User: The target is an SCP2 domain-containing protein from Eubacteriales, and the binder is an antibody Fv, numbered sequentially along each chain.

Target: MTYAEFFSEIKGKFMEADVSDISEHLAYQFNIVGEAEGIFYVEVKDGAICVEPYEYFDRDAMFTGKAETFMKIAAGKLDPVLAVTLQKLKVEGDIGKALRLKEFIDKKSNSDNES

Starting binder: VH: DVQLQESGPSLVKPSQTLSLTCSVTGDSISDHSYSWIRKFPGNRLEYMGYVDDDGDTYYNPSLKSRISITRDTSKNQYYLDLNSVTTEDTATYYCANIDRYYWGQGTLVTVSA VL: DIVLTQSPATLSVTPGNSVSLSCRASQSVYLLLHWYQQKSHESPRLLIKYSSELFSGIPSRFRGRGRGTRFRLSINSVETEDFGMYFCQQLSTRPLTFGGGTKLEIK

Backbone model:
Amino acid sequence: MTYAEFFSEIKGKFMEADVSDISEHLAYQFNIVGEAEGIFYVEVKDGAICVEPYEYFDRDAMFTGKAETFMKIAAGKLDPVLAVTLQKLKVEGDIGKALRLKEFIDKKSNSDNES
Amino acid sequence: DVQLQESGPSLVKPSQTLSLTCSVTGDSISDHSYSWIRKFPGNRLEYMGYVDDDGDTYYNPSLKSRISITRDTSKNQYYLDLNSVTTEDTATYYCANIDRYYWGQGTLVTVSA
Amino acid sequence: DIVLTQSPATLSVTPGNSVSLSCRASQSVYLLLHWYQQKSHESPRLLIKYSSELFSGIPSRFRGRGRGTRFRLSINSVETEDFGMYFCQQLSTRPLTFGGGTKLEIK
């Protein structure tokens, strides 16, 4: 899997999140190590989400892990909290704001189930 | 439809190695992390360690010199070895899937001279 | 290691009444706490994920709340099948640890 293939897949998953009622400015950096090595950021601002293959210096939290770890999380095969606990995923920065990201993803998933 | 089942001896002598097998059906052990947990007489639970989806292990520091967790993905089994047991290792041993929350039925292992 | 202290150790209740069980962590575990039920001769059964998320198939009379260092499990209108042991588990820091348990028994 190339970085470009990985980024396209992950961007698609993030763009599914409903952040329209979020008033906070949130920024997250992602560092992919090993195969498909690269970086990207996710920004929530003015009720919109932006995902770009660039560094975000003034980020709230930073996540580091292998591409396959992120793909398992996106597929629902690995709980992201457990990934951190099991040290498959490293989190640096504001832990509370990192958990905010999980809330957005979980909320989107619950809405889909109720439809 | 995921099932975990512990197997192994119910009686082990002090100073020997306690060896248990967890057989998993309905799921591939390559896809998830799997653990060993024990419950002592008096209902205290202890998290012993796990093997992750990459085959890497973590051991509770309280057991690190004595514990080994291994797996055989072709048999869809993972294993516990606990060396140099004493009567204080008498417990019910459970295998469990960490992030899907399936548990085996448990197996009582008594360590007695 | 993060120590989880559960209280009370034993709780006697008449079916139909409500109860509340406590779990206190030695340091913040944020929302990263699960609740398990274990009946005699059975394996532990997950009730509540991440402080307050009801696990699939668990009756709505079970409710979790709390964050940081203080957590509670409530059972509204206790039924006879609810008697047994209750454990909290933290997932913040390795090794994962369990509380000492609360025994729920018939009064």

What is the site like?

Reply: It is largely helical. Hydrophobic target residues, including Val81, Leu82, Leu86, Ile95 and Leu99, lie among charged ones such as Asp79, Lys88 and Glu103. Every structure and binding effect here comes from computation rather than experiment.

User: Light-chain Leu32 in CDR-L1 rests on target Val81. Could L32Y boost binding?

Reply: No, it is predicted to reduce binding, so the start remains the reference, the best design so far. Tyrosine keeps Val81 and reaches target Leu99, while heavy-chain Asp54 gains a salt bridge to target Lys66. These gains don't explain the loss; the ring may be too bulky.

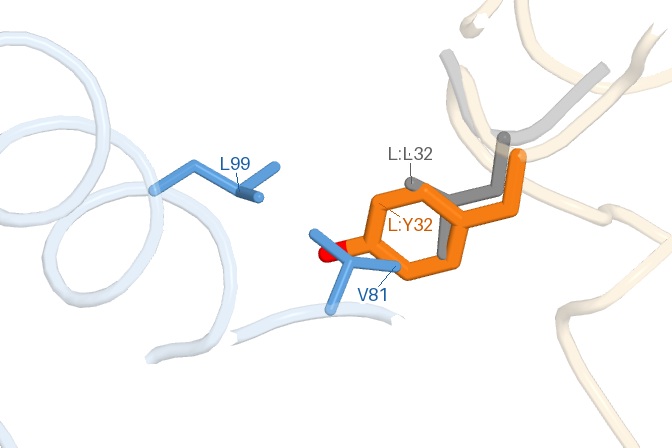
Light-chain L32Y beside target Val81 and Leu99, with the old side chain gray, the new one orange and target residues blue. The close-ups each come from a single predicted structure, whose polar contacts are dashed; the text counts only contacts that most of the models share.

User: Neighboring light-chain Leu31 has no lasting target contact. Should L31Y bind worse than the reference?

Reply: No, it is expected to bind better, and becomes the reference. Tyrosine lies against target Leu99 and Glu103 and hydrogen-bonds to the Leu99 backbone. Light-chain Tyr30 and Leu32 now meet Leu99 too. A long ring with a polar tip seems to bridge a gap that leucine cannot.

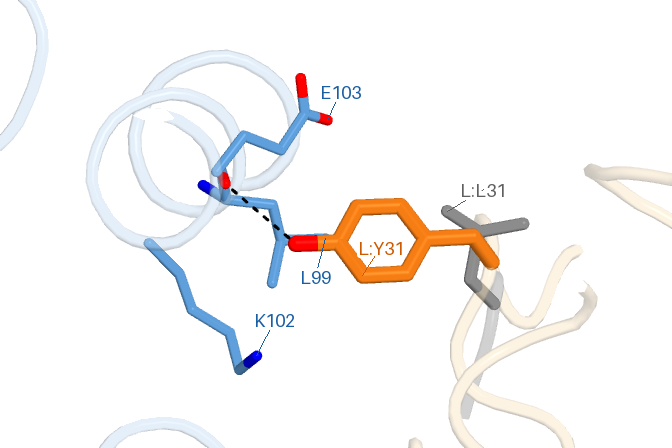
Light-chain L31Y with target Leu99, Lys102 and Glu103.

User: The backbone of light-chain Leu91 in CDR-L3 hydrogen-bonds to target Thr85. Would L91F be a step backward?

Reply: Yes, modelled binding worsens. Phenylalanine keeps that bond and adds contact with target Val81, so the contacts offer no explanation. A rigid ring may fit poorly here.

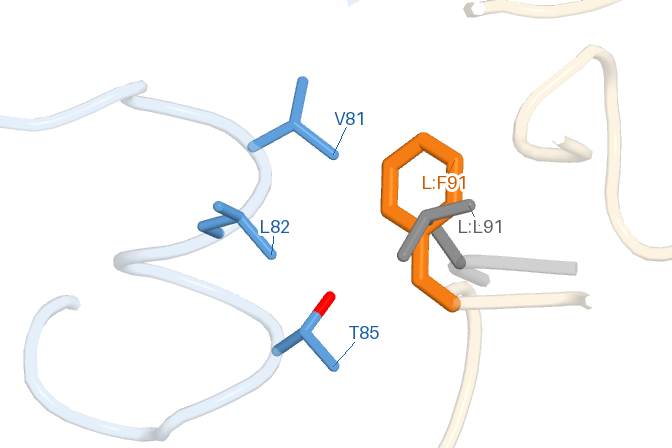
Light-chain L91F with target Val81, Leu82 and Thr85.

User: Heavy-chain Ile98 in CDR-H3 sits against target Leu82 and Leu86. Does I98T give better affinity than the reference has?

Reply: No, poorer predicted affinity. Threonine only grazes both leucines. Light-chain Lys49 gains a salt bridge to target Asp79 and light-chain Leu96 meets target Thr85, but a smaller, polar side chain probably leaves the leucines underpacked.

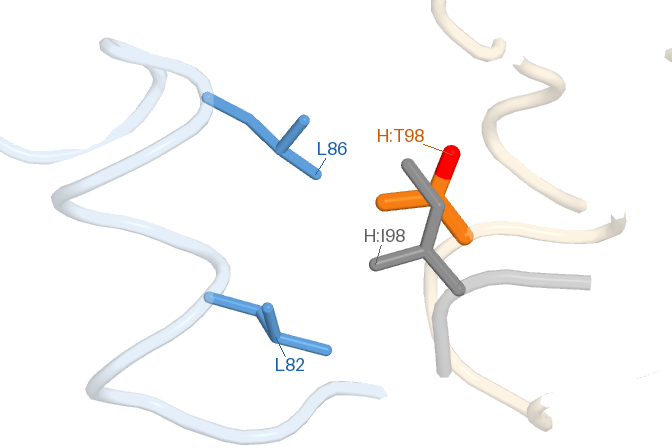
Heavy-chain I98T with target Leu82 and Leu86.

User: Light-chain Val29 in CDR-L1 makes no regular contact with the target. Does V29I weaken or strengthen binding?

Reply: Neither; computed binding is about steady, and valine stays. Isoleucine also remains out of contact, so its extra carbon presumably has nothing to offer.

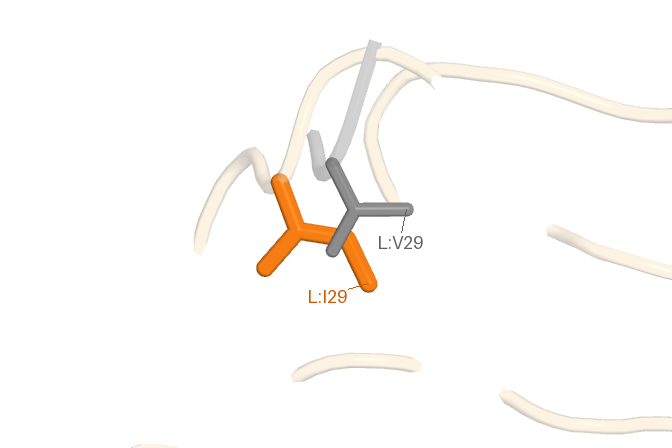
Light-chain V29I, with no target residue near enough to show.

User: With Tyr31 in place, light-chain Leu32 touches target Val81 and Leu99. Could L32Y boost binding in this setting?

Reply: No, predicted binding drops sharply. Tyrosine holds only Val81, light-chain Tyr31 loses its hydrogen bond, and light-chain Tyr50 leaves target Lys102. As in the first step, position 32 seems short of room, and here the ring may also displace its neighbor.

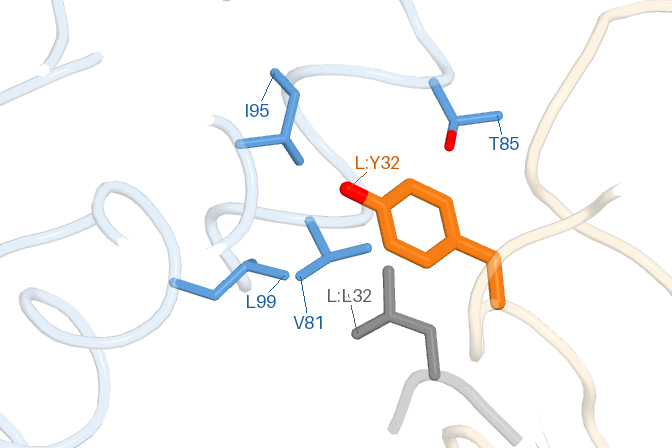
Light-chain L32Y with target Val81, Thr85, Ile95 and Leu99.

User: Back at heavy-chain Ile98, against target Leu82 and Leu86, should I98M bind worse than the reference?

Reply: No, it is predicted to bind better and is carried forward. Methionine touches both leucines, and heavy-chain Ser33 joins in at Leu86. Heavy-chain Tyr50 moves its hydrogen bond from the Leu86 backbone to that of target Thr85, which light-chain Arg94 now also bonds, while light-chain Leu91 lets go. A flexible hydrophobic chain may let the surfaces settle together better than branched isoleucine or threonine does.

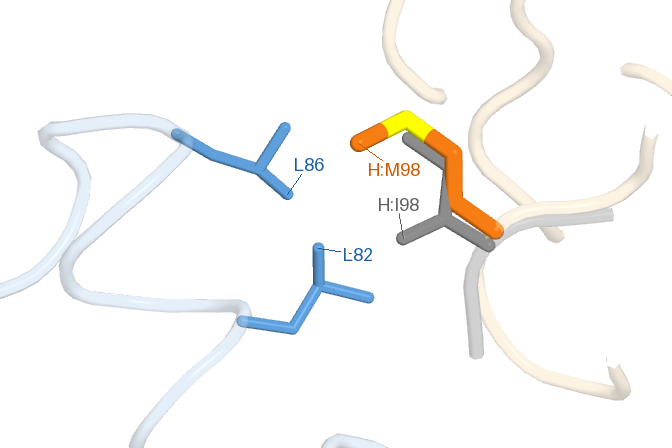
Heavy-chain I98M with target Leu82 and Leu86.

User: Heavy-chain Asp99 in CDR-H3 touches target Leu82, while heavy-chain Tyr34 in CDR-H1 and light-chain Ser92 in CDR-L3 lack stable contacts. Would heavy-chain Y34W and D99N with light-chain S92L be a step backward?

Reply: No, a predicted step forward, and all three enter the reference. Asn99 keeps Leu82, Trp34 stays off the target, and Leu92 brushes target Ile95. Removing a charge beside a leucine might help, but no single replacement can be credited.

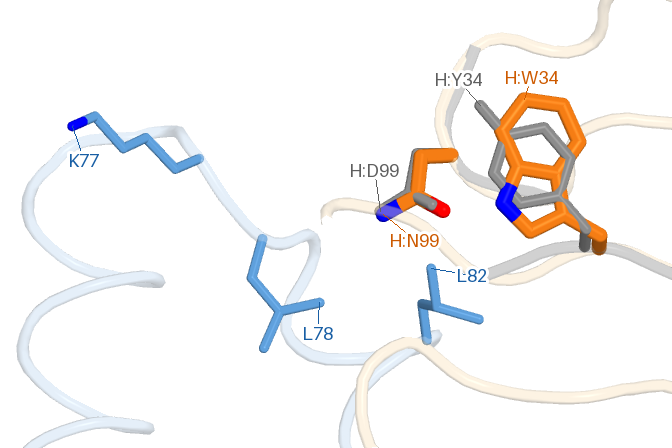
Heavy-chain D99N and Y34W with target Lys77, Leu78 and Leu82.

User: Light-chain Tyr30 in CDR-L1 covers target Ile95, Gly96 and Leu99. Does Y30D give better affinity?

Reply: No, modelled affinity is poorer. Aspartate retains only Leu99. A short, charged side chain probably suits this nonpolar patch badly.

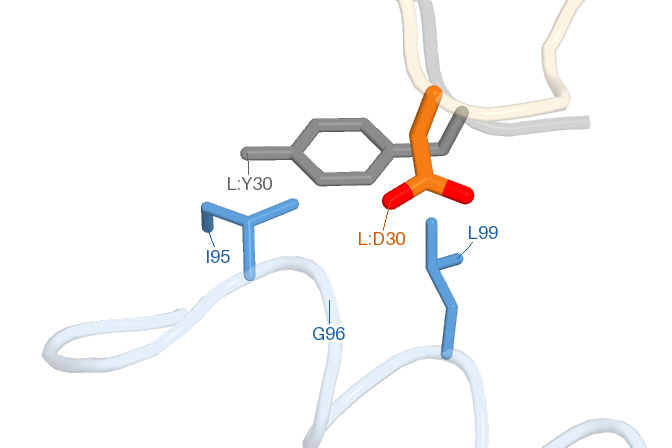
Light-chain Y30D with target Ile95, Gly96 and Leu99.

User: For that same tyrosine on the same patch, does light-chain Y30L weaken or strengthen binding?

Reply: It weakens predicted binding. Leucine reaches target Ile95 and Leu99 but misses Gly96. Hydrophobicity alone seems insufficient: glycine has no side chain, leaving a surface that a flat ring can cover.

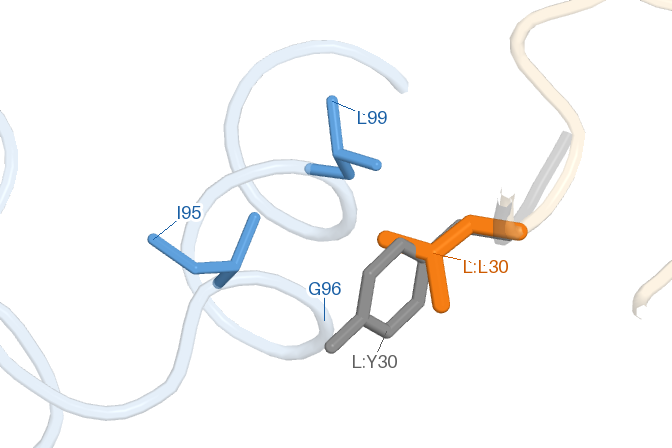
Light-chain Y30L with target Ile95, Gly96 and Leu99.

User: Heavy-chain Ser33 in CDR-H1 touches target Leu86, heavy-chain Asp54 in CDR-H2 pairs with target Lys88, and light-chain Tyr31 holds target Leu99 and Glu103. Could heavy-chain S33V and D54R with light-chain Y31S boost binding?

Reply: No, computed binding falls steeply. Val33 adds target Leu82, but Arg54 gives up the salt bridge and sits near the like charge of target Lys66. Ser31 loses the hydrogen bond and hardly reaches Leu99. Heavy-chain Asp52 and Asn99 lose packing too. The charge reversal and missing ring are plausible causes, though their shares are unknown.

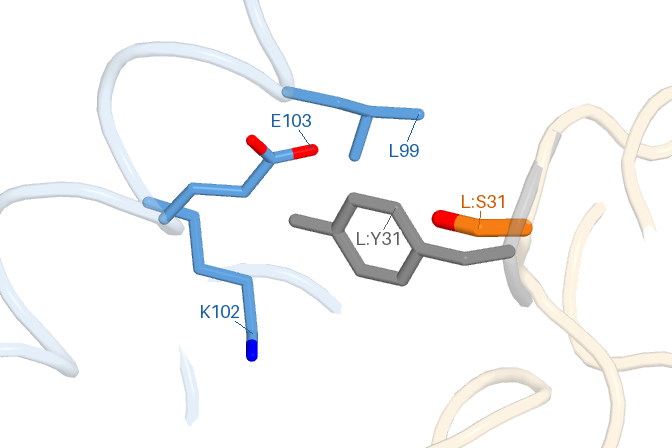
Light-chain Y31S with target Leu99, Lys102 and Glu103.

User: Heavy-chain Tyr50 in CDR-H2 bonds to the target's Thr85 backbone and lies on Leu86. Light-chain Tyr31 holds target Leu99 and Glu103, and light-chain Leu92 skims target Ile95. Should heavy-chain Y50K with light-chain Y31Q and L92F bind worse?

Reply: Yes, far worse than the reference, as modelled. Lys50 keeps Leu86, but both tyrosine hydrogen bonds vanish, and Gln31 and Phe92 make only glancing contact. The heavy chain gains target Lys77 while loosening around Leu86 and Lys88. Losing two anchoring rings probably matters, though the replacements cannot be separated.

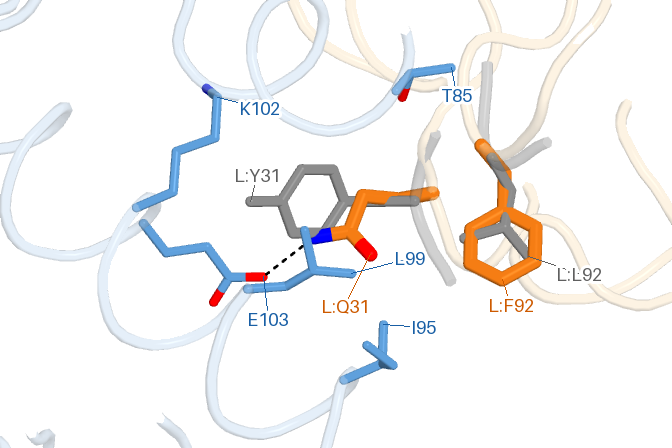
Light-chain Y31Q and L92F with target Thr85, Ile95, Leu99, Lys102 and Glu103.

User: Light-chain Tyr50 in CDR-L2 lies on target Asp79 and Val81 and hydrogen-bonds to Asp79. Would Y50F be a step backward?

Reply: No, the prediction is more like standing still, and tyrosine stays. Phenylalanine loses the bond, keeps the packing and adds target Lys102. The hydroxyl appears dispensable, or the new contact offsets its loss.

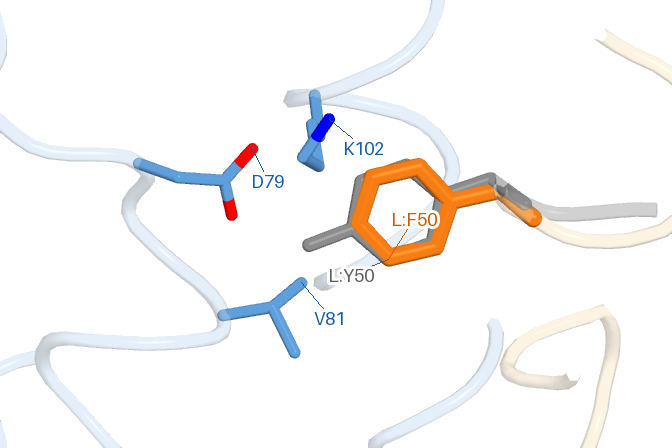
Light-chain Y50F with target Asp79, Val81 and Lys102.

User: Heavy-chain Asp52 and Asp54 in CDR-H2 pair with target Lys88, and Asp52 also touches Leu86. Light-chain Tyr30 covers target Ile95, Gly96 and Leu99. Do heavy-chain D52W and D54E with light-chain Y30W give better affinity?

Reply: No, poorer expected affinity. The binder shifts, and both salt bridges go, although heavy-chain Asp56 picks up Lys88. Trp52 adds target Leu78, Glu54 pairs with target Lys66 but nears Glu68, and Trp30 keeps the tyrosine's contacts. Disturbing the acidic cluster may be the cost, but no replacement is isolated.

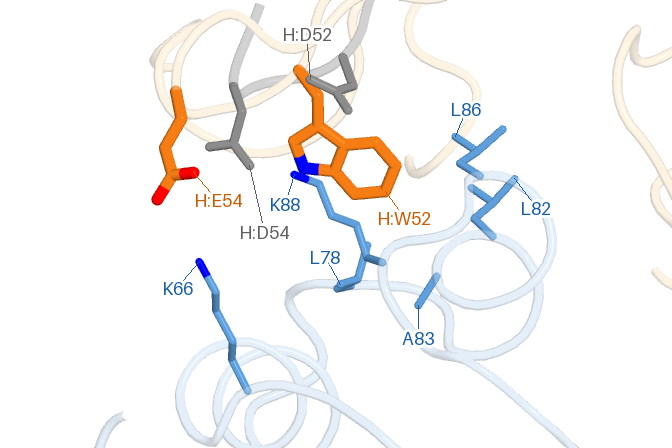
Heavy-chain D52W and D54E with target Lys66, Leu78, Leu82, Ala83, Leu86 and Lys88.

User: Heavy-chain Ser33 rests on target Leu86. Does S33A weaken or strengthen binding?

Reply: Neither; modelled binding holds about level, and serine stays. Alanine makes the same contact, suggesting the hydroxyl adds little.

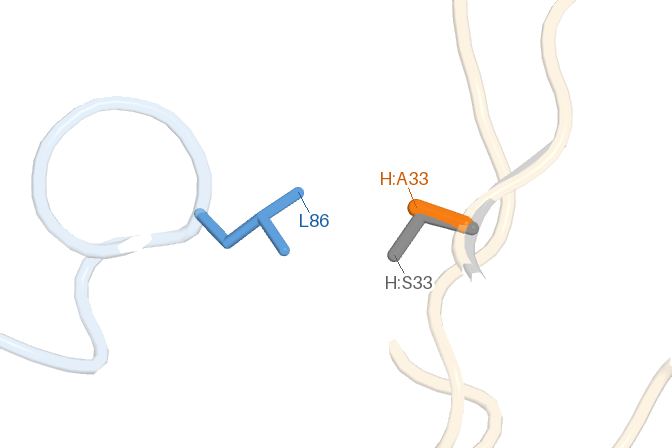
Heavy-chain S33A with target Leu86.

User: Which design is best overall?

Reply: The one carrying heavy-chain Y34W, I98M and D99N with light-chain L31Y and S92L. It is predicted to bind far better than the start, with a confidently modelled interface.

Final binder: VH: DVQLQESGPSLVKPSQTLSLTCSVTGDSISDHSWSWIRKFPGNRLEYMGYVDDDGDTYYNPSLKSRISITRDTSKNQYYLDLNSVTTEDTATYYCANMNRYYWGQGTLVTVSA VL: DIVLTQSPATLSVTPGNSVSLSCRASQSVYYLLHWYQQKSHESPRLLIKYSSELFSGIPSRFRGRGRGTRFRLSINSVETEDFGMYFCQQLLTRPLTFGGGTKLEIK

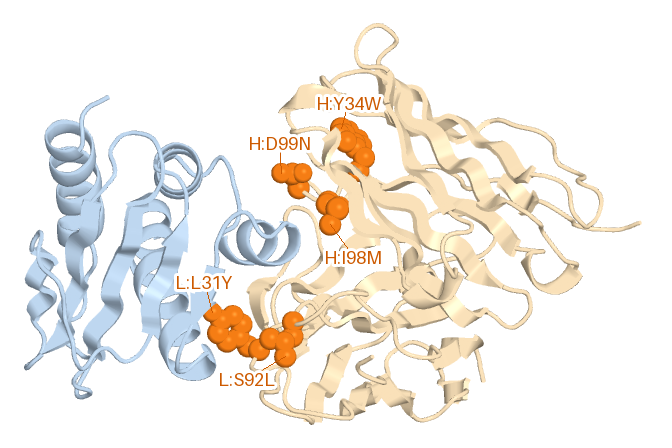
The final complex, with the target pale blue, the binder pale orange and side chains that differ from the start as orange spheres.

User: What does this target want from a binder?

Reply: The predictions favor well-fitted hydrophobic packing with polar anchors. On the light chain, that means tyrosines at 30 and 31 over target Ile95, Gly96 and Leu99, leucines at 32 and 91, and either tyrosine or phenylalanine at 50 against target Asp79 and Val81.

On the heavy chain, they favor methionine at 98 beside target Leu82 and accept serine or alanine at 33. Tyr50 by target Thr85 and Leu86, and aspartates at 52 to 54 facing target Lys72 and Lys88, look worth keeping, though the evidence comes only from contacts and combined replacements.

They argue against tyrosine at light-chain 32, phenylalanine at light-chain 91, smaller side chains at light-chain 30, threonine at heavy-chain 98 and, less certainly, positive charge near the target's lysines.